User: The target is the His-Xaa-Ser system protein HxsD from Bacteroidota, and the binder is a minibinder of 70 residues.
Target sequence: MNRVLENEIVAFANAELYSKDSVFKCTYWYCNDFHCNIDIVNIEDNQYFKIVLVPLEQNKHNLKLVLKKLENDLIDFNLRDIVTKETKNIRDLLIAKAFSNGEFDENPPGEVTDPVGFNIS
Starting binder sequence: SKKILKRLLKLAAELVPEPYAVYVAYLFVEDYYKYGEEKYRKAEEVFREAEKLKTAKEAINYMLKELGLN

Co-folded model of the target and the binder:
């Protein structure tokens, strides 16, 4: 289904398996070198993100290698999205722990007291 | 604050199981360096290099160094 045409890459990510955020975040990193288009299409009752990359400069890139990299990056960003959701509780606990350990029971550093103590009793 | 971010990265290295520890550390970095900053783009590059290292502690120490948080 994914393919390299004469001057573009066409890739598909099943919308049931890949989140919208994963596809958009992944594709963002290609927009420096490619004109990027993402559509939602239905093929045989399945919904897909259709990703089209057109090089900004002809013949600068090996499009077969770019497609392979895109396929791997899509998996990577989708895994990142899954891990983001699965680690929310531990991340919240770490935030709480970091702020508890960051409580400053000590006097603020750099507080300047009177350099000459005048105590008249 | 950078002090809190440093603590979060060290806690992730210590307490989050591999293989998730490096990515959890990166999520704290991402939240700290919001959209549009040059440091945000550098943070992604640093994260991709950190993932190549063998242990979470090595990876997160690399991130601390490259992001100026050590």
């Amino acid at each position: 289904m994914n393919r390299v045409l004469e001057n573009e890459i066409v890739a598909f990510a099943n919308a049931e398996l890949y989140s919208k955020d994963s596809v958009f975040k992944c594709t963002y990193w290609y927009c420096n070198d490619f004109h990027c288009n993402i559509d939602i299409v239905n093929i045989e009752d399945n919904q897909y993100f259709k990703i089209v990359l057109v090089p900004l400069e002809q013949n600068k890139h090996n499009l077969k290698l770019v497609l392979k990299k895109l396929e791997n990056d899509l998996i990577d960003f989708n895994l990142r999205d899954i891990v983001t959701k699965e680690t929310k509780n531990i991340r919240d606990l770490l935030i709480a722990k970091a702020f508890s350990n960051g409580e400053f029971d000590e006097n603020p550093p750099g507080e300047v007291t009177d350099p000459v103590g005048f105590n008249i009793s | 604050s950078k002090k809190i971010l440093k603590r979060l990265l060290k806690l992730a290295a210590e307490l989050v199981p591999e293989p998730y520890a490096v990515y959890v550390a990166y999520l704290f970095v991402e939240d700290y360096y919001k959209y549009g900053e040059e440091k945000y783009r550098k943070a992604e590059e640093v994260f991709r290099e950190a993932e190549k290292l063998k242990t979470a502690k090595e990876a997160i120490n690399y991130m601390l160094k490259e992001l100026g948080l050590n």
Nothing here is measured: the structures are computed, and so is every effect on binding, judged from how a structure prediction model scored the interface. Consider L11->I, in helix 1 of the binder. Does it raise, lower or preserve predicted binding to the target?

Expert: It lowers it, by prediction, so the starting design remains the running best. Binder L11 packs against the target's L94, K97 and A98, and I11 touches the same three residues. The contact list therefore doesn't explain the loss. Isoleucine carries its bulk closer to the backbone, which may fit this spot less well, but that is only an inference.

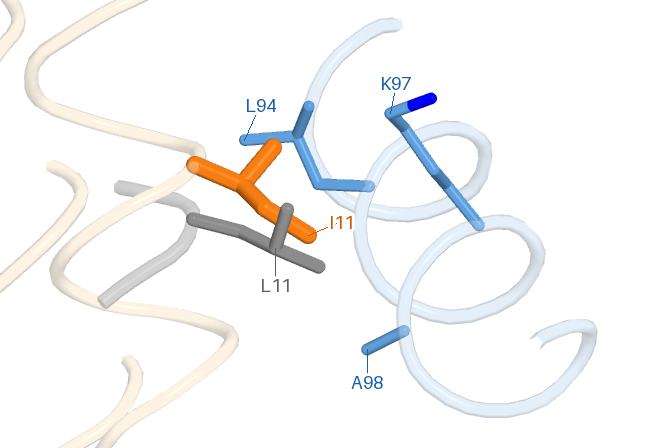
L11->I in close-up, with the old side chain gray, the new one orange and the target's L94, K97 and A98 blue. Dashes in these pictures mark polar contacts in a single prediction; the description keeps to bonds found in a majority of the models.

User: Next, A12->Q, one residue along in helix 1. Would this mutation damage the interface between binder and target?

Expert: Yes, binding is predicted to suffer badly, and the mutation is not kept. A12 is a small residue that only grazes the target's L94. With Q12, the model no longer settles on a reliable placement for the binder, so there are no new contacts to read. A plausible reason is that a longer, polar side chain is hard to fit where alanine took up so little room.

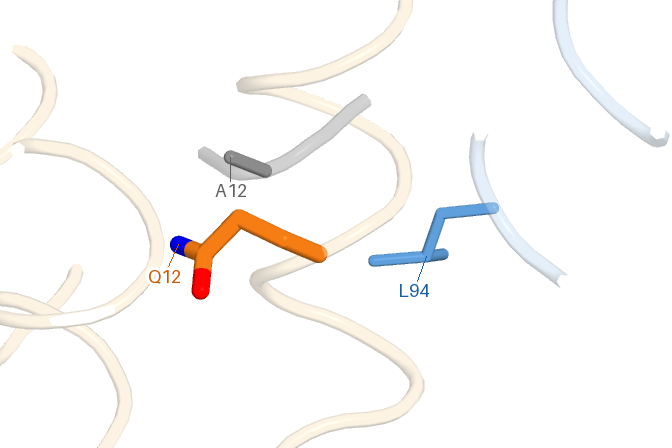
A12->Q in close-up, with the target's L94.

User: What consequence does I4->E, near the start of helix 1, have for binding to the target?

Expert: Binding becomes much weaker in the prediction, and the starting design stays in front. I4 is a greasy residue resting on the target's F99. E4 puts a negative charge there, and the model loses confidence in how the two proteins dock. The likely problem is that a charged group is a poor partner for an aromatic, hydrophobic surface.

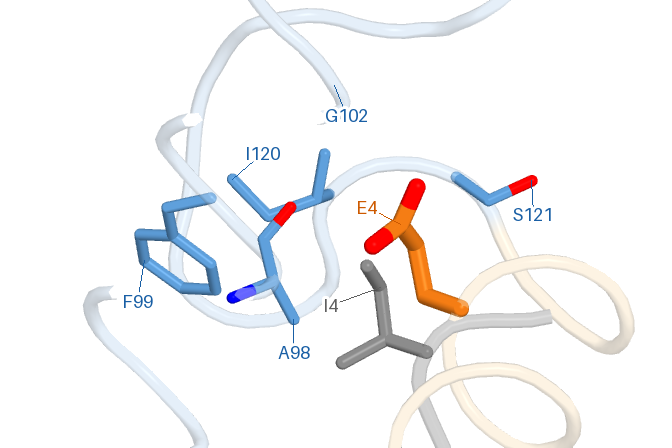
I4->E in close-up, with the target's A98, F99, G102, I120 and S121.

User: Does predicted binding survive V16->W intact? V16 is in the loop after helix 1.

Expert: No, it is expected to weaken, so V16 stays. The valine touches only the target's I90, while W16 reaches T87, I90 and L94. Those extra contacts come with losses nearby: binder L11 no longer packs on K97 or A98, and L15 lets go of K97. The large side chain probably shifts its neighbours, costing more than it brings.

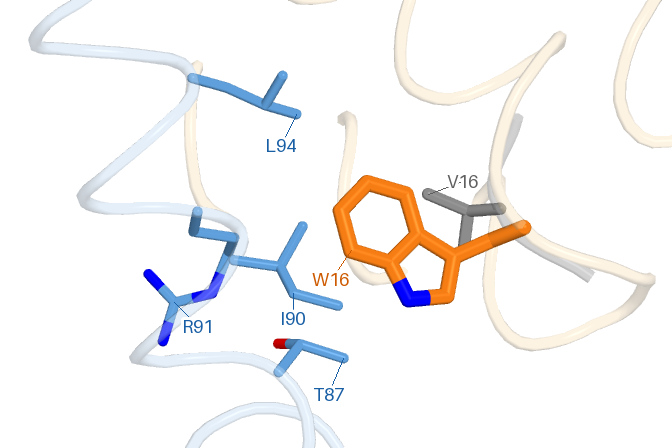
V16->W in close-up, the old binder laid onto the new pose, with the target's T87, I90, R91 and L94.

User: Now Y23->E, in helix 2. Is that variant a gain or a loss for binding, in your view?

Expert: Seemingly a loss, on the prediction, and the running best is unchanged. Y23 packs on the target's R80, V83 and T84 and hydrogen-bonds to T84. E23 keeps only V83. Glutamate could in principle pair with R80, but no such salt bridge appears in the model. Losing the broad aromatic ring is the likeliest cost.

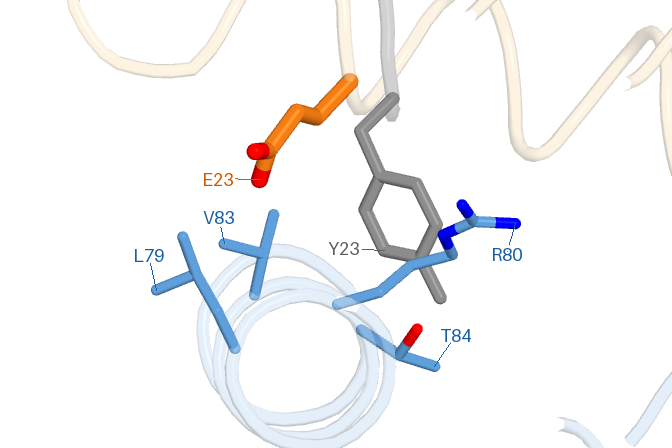
Y23->E in close-up, with the target's L79, R80, V83 and T84.

User: Consider L27->F, also in helix 2. Does it raise, lower or preserve predicted binding?

Expert: It raises it, by prediction, and L27->F is carried forward in a new running best. Both L27 and F27 pack on the target's T84 and R91, so the mutation keeps its partners while offering them a larger, aromatic surface. That may be what helps. The model also shows binder E30 forming a salt bridge with the target's K25, so the side chain at 27 may not account for the whole gain.

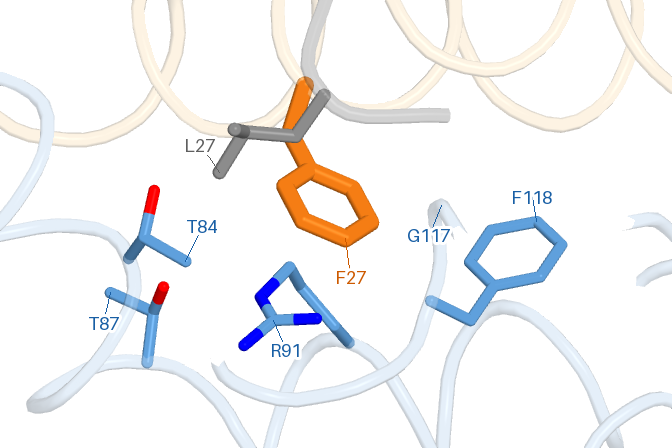
L27->F in close-up, with the target's T84, T87, R91, G117 and F118.

User: With F27 in place, would L15->E in helix 1 damage the interface?

Expert: No, binding likely holds at about the same predicted level, and L15 is retained. L15 packs on the target's L94 and K97. E15 still touches both and adds a salt bridge with K97, while binder L11 picks up a contact with L94. The new charge pairing may make up for the lost hydrophobic character.

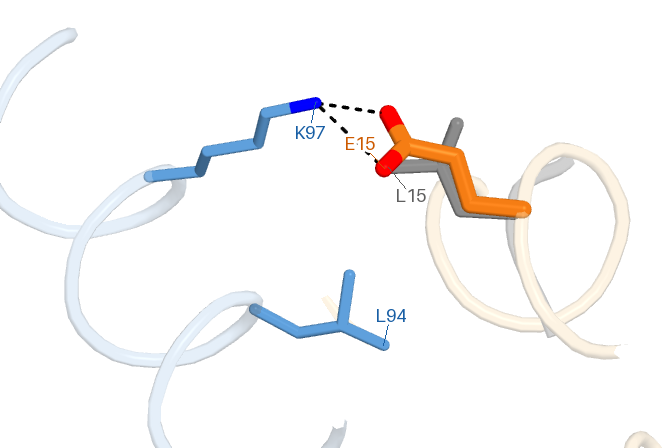
L15->E in close-up, with the target's L94 and K97.

User: What does F28->V, in helix 2, do to binding?

Expert: Binding becomes far weaker in the prediction, so F28 stays. This phenylalanine packs on the target's R91, L94 and I95. With V28 the model can't commit to a docked arrangement. Valine is hydrophobic too, so the loss probably reflects its smaller size and missing ring.

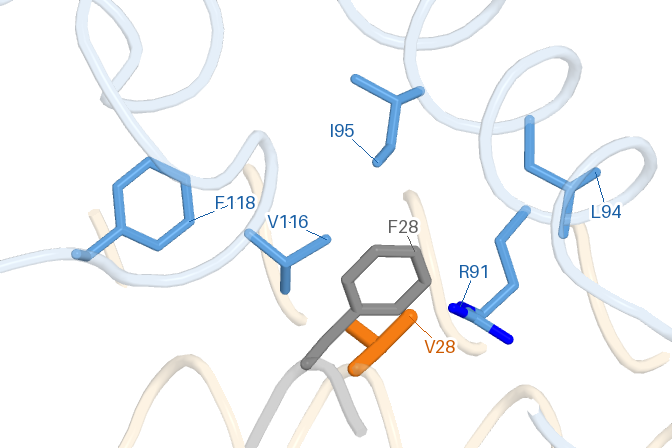
F28->V in close-up, with the target's R91, L94, I95, V116 and F118.

User: Back to helix 1, with L15->F. Does predicted binding survive it intact?

Expert: Yes, intact, with no clear change, and the running best keeps L15. F15 packs on the same target residues as the leucine, L94 and K97, and binder L11 again gains a contact with L94. The extra bulk seems to be accommodated here without earning anything.

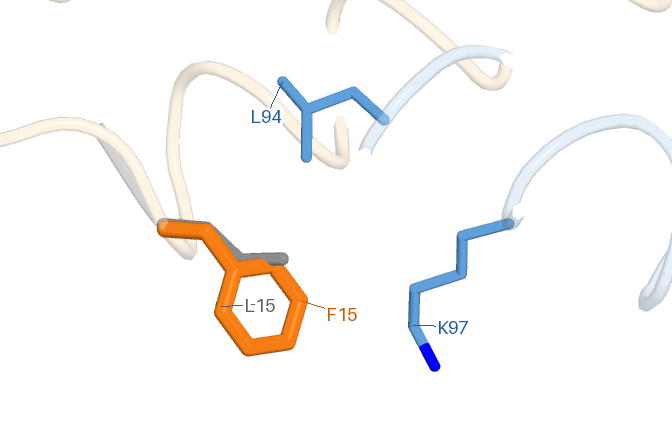
L15->F in close-up, with the target's L94 and K97.

User: Is E44->D, in helix 3, a gain or a loss for binding?

Expert: Seemingly a loss, in the prediction, and E44 is kept. The contacts don't explain it. E44 packs on the target's W29 and forms a salt bridge with R80, and D44 does both as well. Binder R48 even gains a salt bridge with D76. Aspartate is one carbon shorter, so it may hold these partners less comfortably, but the model doesn't show that directly.

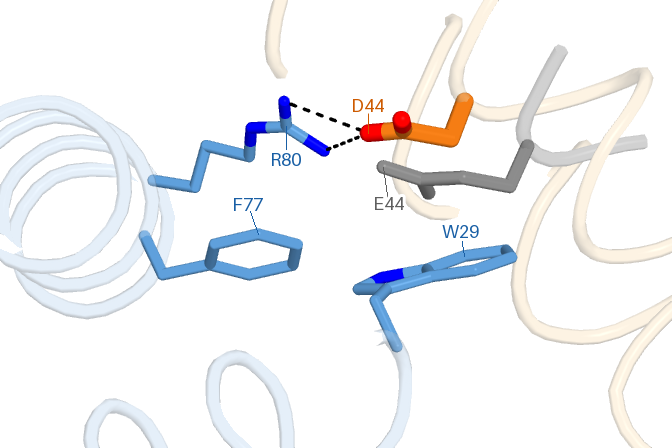
E44->D in close-up, with the target's W29, F77 and R80.

User: Consider R7->Y, in helix 1. Does it raise, lower or preserve predicted binding?

Expert: It preserves it, as far as the prediction can tell, so R7 remains. R7 packs on the target's A98. Y7 does too, and adds packing and a hydrogen bond with N101. Against that, binder I4 loses F99 and V16 loses I90. The local gain and the losses elsewhere may roughly cancel.

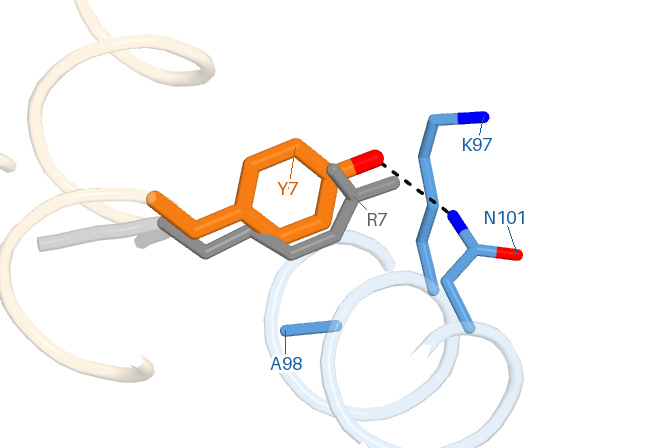
R7->Y in close-up, with the target's K97, A98 and N101.

User: Would V16->Y, in the loop, damage the interface?

Expert: Yes, binding is predicted to suffer, and V16 stays. The valine's contact with the target's I90 disappears, and Y16 finds no lasting partner of its own. Binder L15 moves onto I90 but gives up K97, and R41 loses its hydrogen bond to N32. As with W16, a large aromatic residue seems to suit this loop poorly.

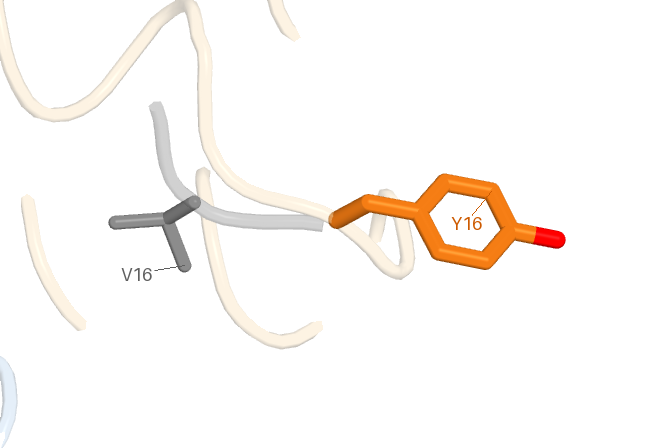
V16->Y in close-up, the old binder laid onto the new pose, with no target residue close enough to be drawn.

User: What about F28->L, a milder swap than valine? What consequence does it have for binding?

Expert: Binding again becomes far weaker in the prediction, and F28 stays. The original ring packs on the target's R91, L94 and I95, but with L28 the model gives no dependable placement. Leucine is larger than valine and still fails, which suggests that this site needs the aromatic ring, not just a greasy side chain.

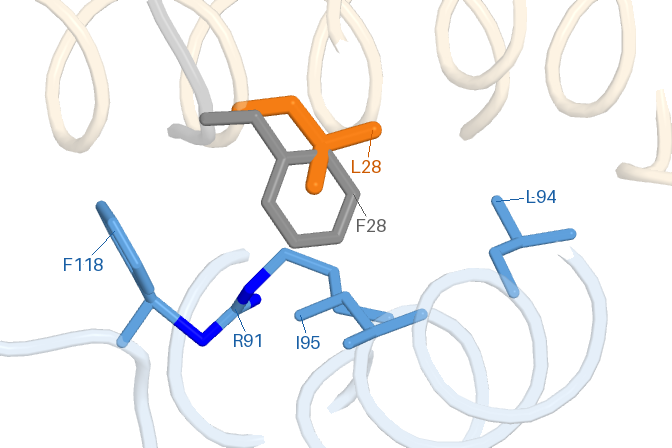
F28->L in close-up, with the target's R91, L94, I95 and F118.

User: Does predicted binding survive E51->R, in helix 3?

Expert: Yes, and it is expected to improve, so E51->R joins L27->F in the running best. E51 sits near the target's D76, where two negative charges repel. R51 turns that into a salt bridge, though it also comes near the positive R80. Binder F27 gains packing on R80 and V83, while E30 loses its salt bridge with K25. Relief of the charge clash is the likeliest reason for the gain.

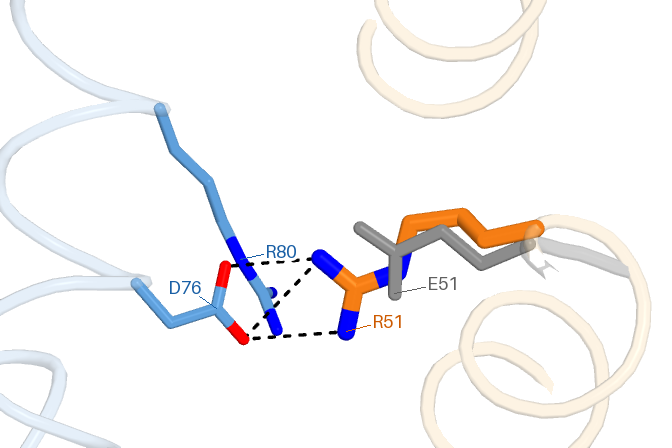
E51->R in close-up, the old binder laid onto the new pose, with the target's D76 and R80.

User: From that new running best, is L15->I in helix 1 a gain or a loss?

Expert: Seemingly neither; the prediction calls it a wash, and L15 is kept. I15 holds on to the target's L94 and K97 and also touches I90. One more hydrophobic contact evidently isn't enough to shift the prediction.

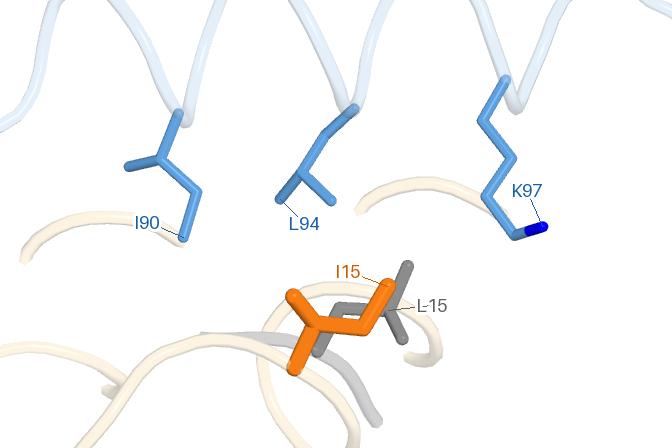
L15->I in close-up, with the target's I90, L94 and K97.

User: Consider K39->G, in helix 3. Does it raise, lower or preserve predicted binding?

Expert: It preserves it, by prediction, and the running best stands. Neither K39 nor G39 has a lasting contact with the target, so there is little at the interface to lose. The salt bridge between binder E30 and the target's K25 returns, yet without a visible benefit.

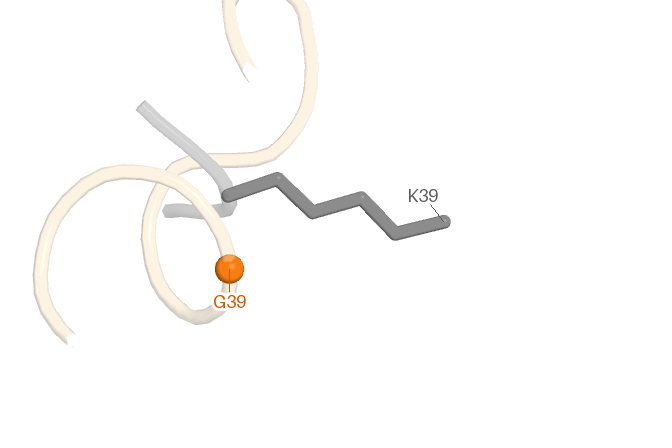
K39->G in close-up, with no target residue close enough to be drawn.

User: Would E49->K, also in helix 3, damage the interface?

Expert: No, binding likely holds, with no predicted advantage, so E49 stays. The mutation reverses a charge, but neither side chain keeps a steady contact with the target. Away from partners, that reversal probably matters little.

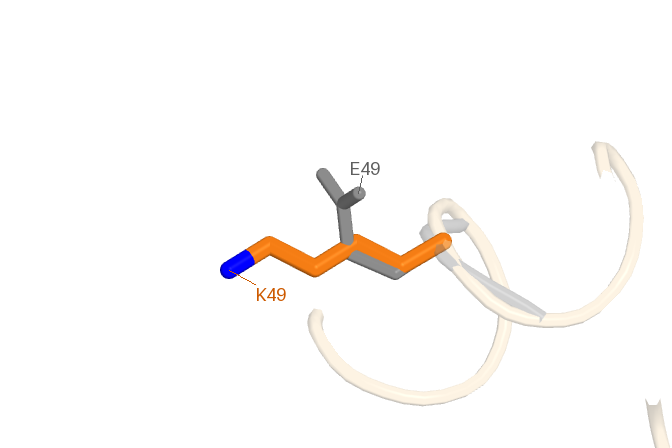
E49->K in close-up, the old binder laid onto the new pose, with no target residue close enough to be drawn.

User: What does K10->H, in helix 1, do to binding?

Expert: Nothing noticeable, according to the prediction, and K10 is kept. Neither the lysine nor the histidine makes a stable contact with the target, which fits the flat result.

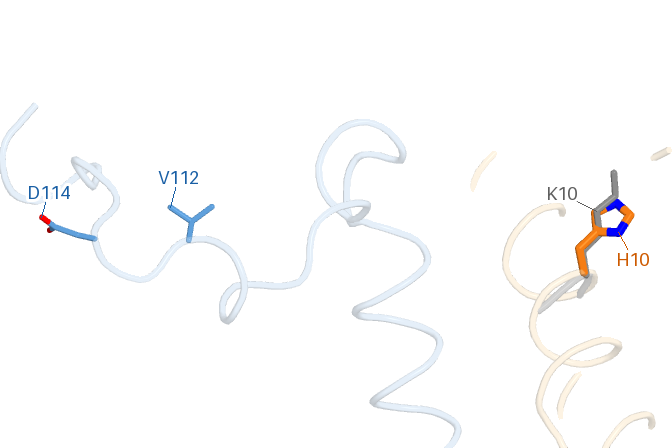
K10->H in close-up, with the target's V112 and D114.

User: And does predicted binding survive Y20->K, in helix 2?

Expert: Yes, intact but no better, so Y20 stays. Y20 packs on the target's V83 and T87 and hydrogen-bonds to E86. K20 keeps both packing contacts and forms a salt bridge with E86 instead. One polar link replaces another, which may be why the two come out level.

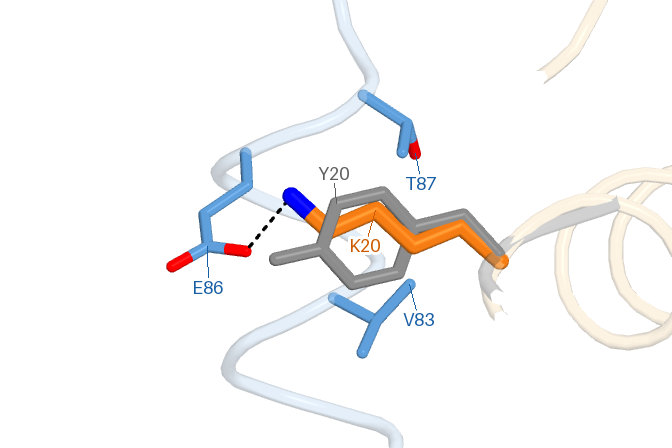
Y20->K in close-up, the old binder laid onto the new pose, with the target's V83, E86 and T87.

User: Which design finishes in front, and what does this target want from a binder?

Expert: The overall best is the starting design with L27->F and E51->R, predicted to bind far better than the start.
Final binder sequence: SKKILKRLLKLAAELVPEPYAVYVAYFFVEDYYKYGEEKYRKAEEVFREARKLKTAKEAINYMLKELGLN

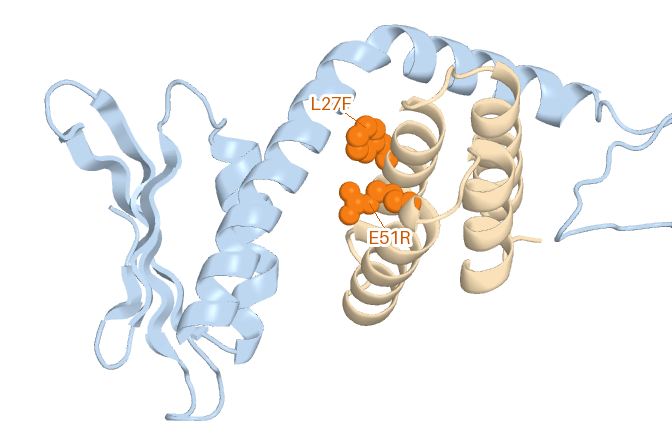
The whole final complex, target pale blue and binder pale orange, with the side chains that differ from the start as orange spheres.

The predictions favor a hydrophobic core flanked by well-matched charges. At the core, F28 faces the target's R91, L94 and I95 and should stay phenylalanine, since both valine and leucine cost a great deal. F27 beside it also favors an aromatic ring. I4 needs to stay greasy near F99, and glutamate is one to avoid there. L11 is preferred over isoleucine, and A12 is best left small, at least compared with glutamine.

V16 should stay modest in size, as both tryptophan and tyrosine are predicted to hurt. Y23 suits R80 and V83 better than glutamate does. Y20 is more flexible: tyrosine and lysine both reach E86.

On helix 3, position 51 favors a positive charge facing D76, and E44 is preferred over aspartate beside W29 and R80. R48 forms a salt bridge with D73, but no substitution tested it.

L15 tolerates glutamate, phenylalanine and isoleucine, and R7 tolerates tyrosine, so those sites offer freedom more than gain. The swaps tried at K10, K39 and E49, which lack steady contacts, changed little. An added contact is no guarantee either: W16 gained several and still lost ground. Whether any of these designs really binds remains unknown.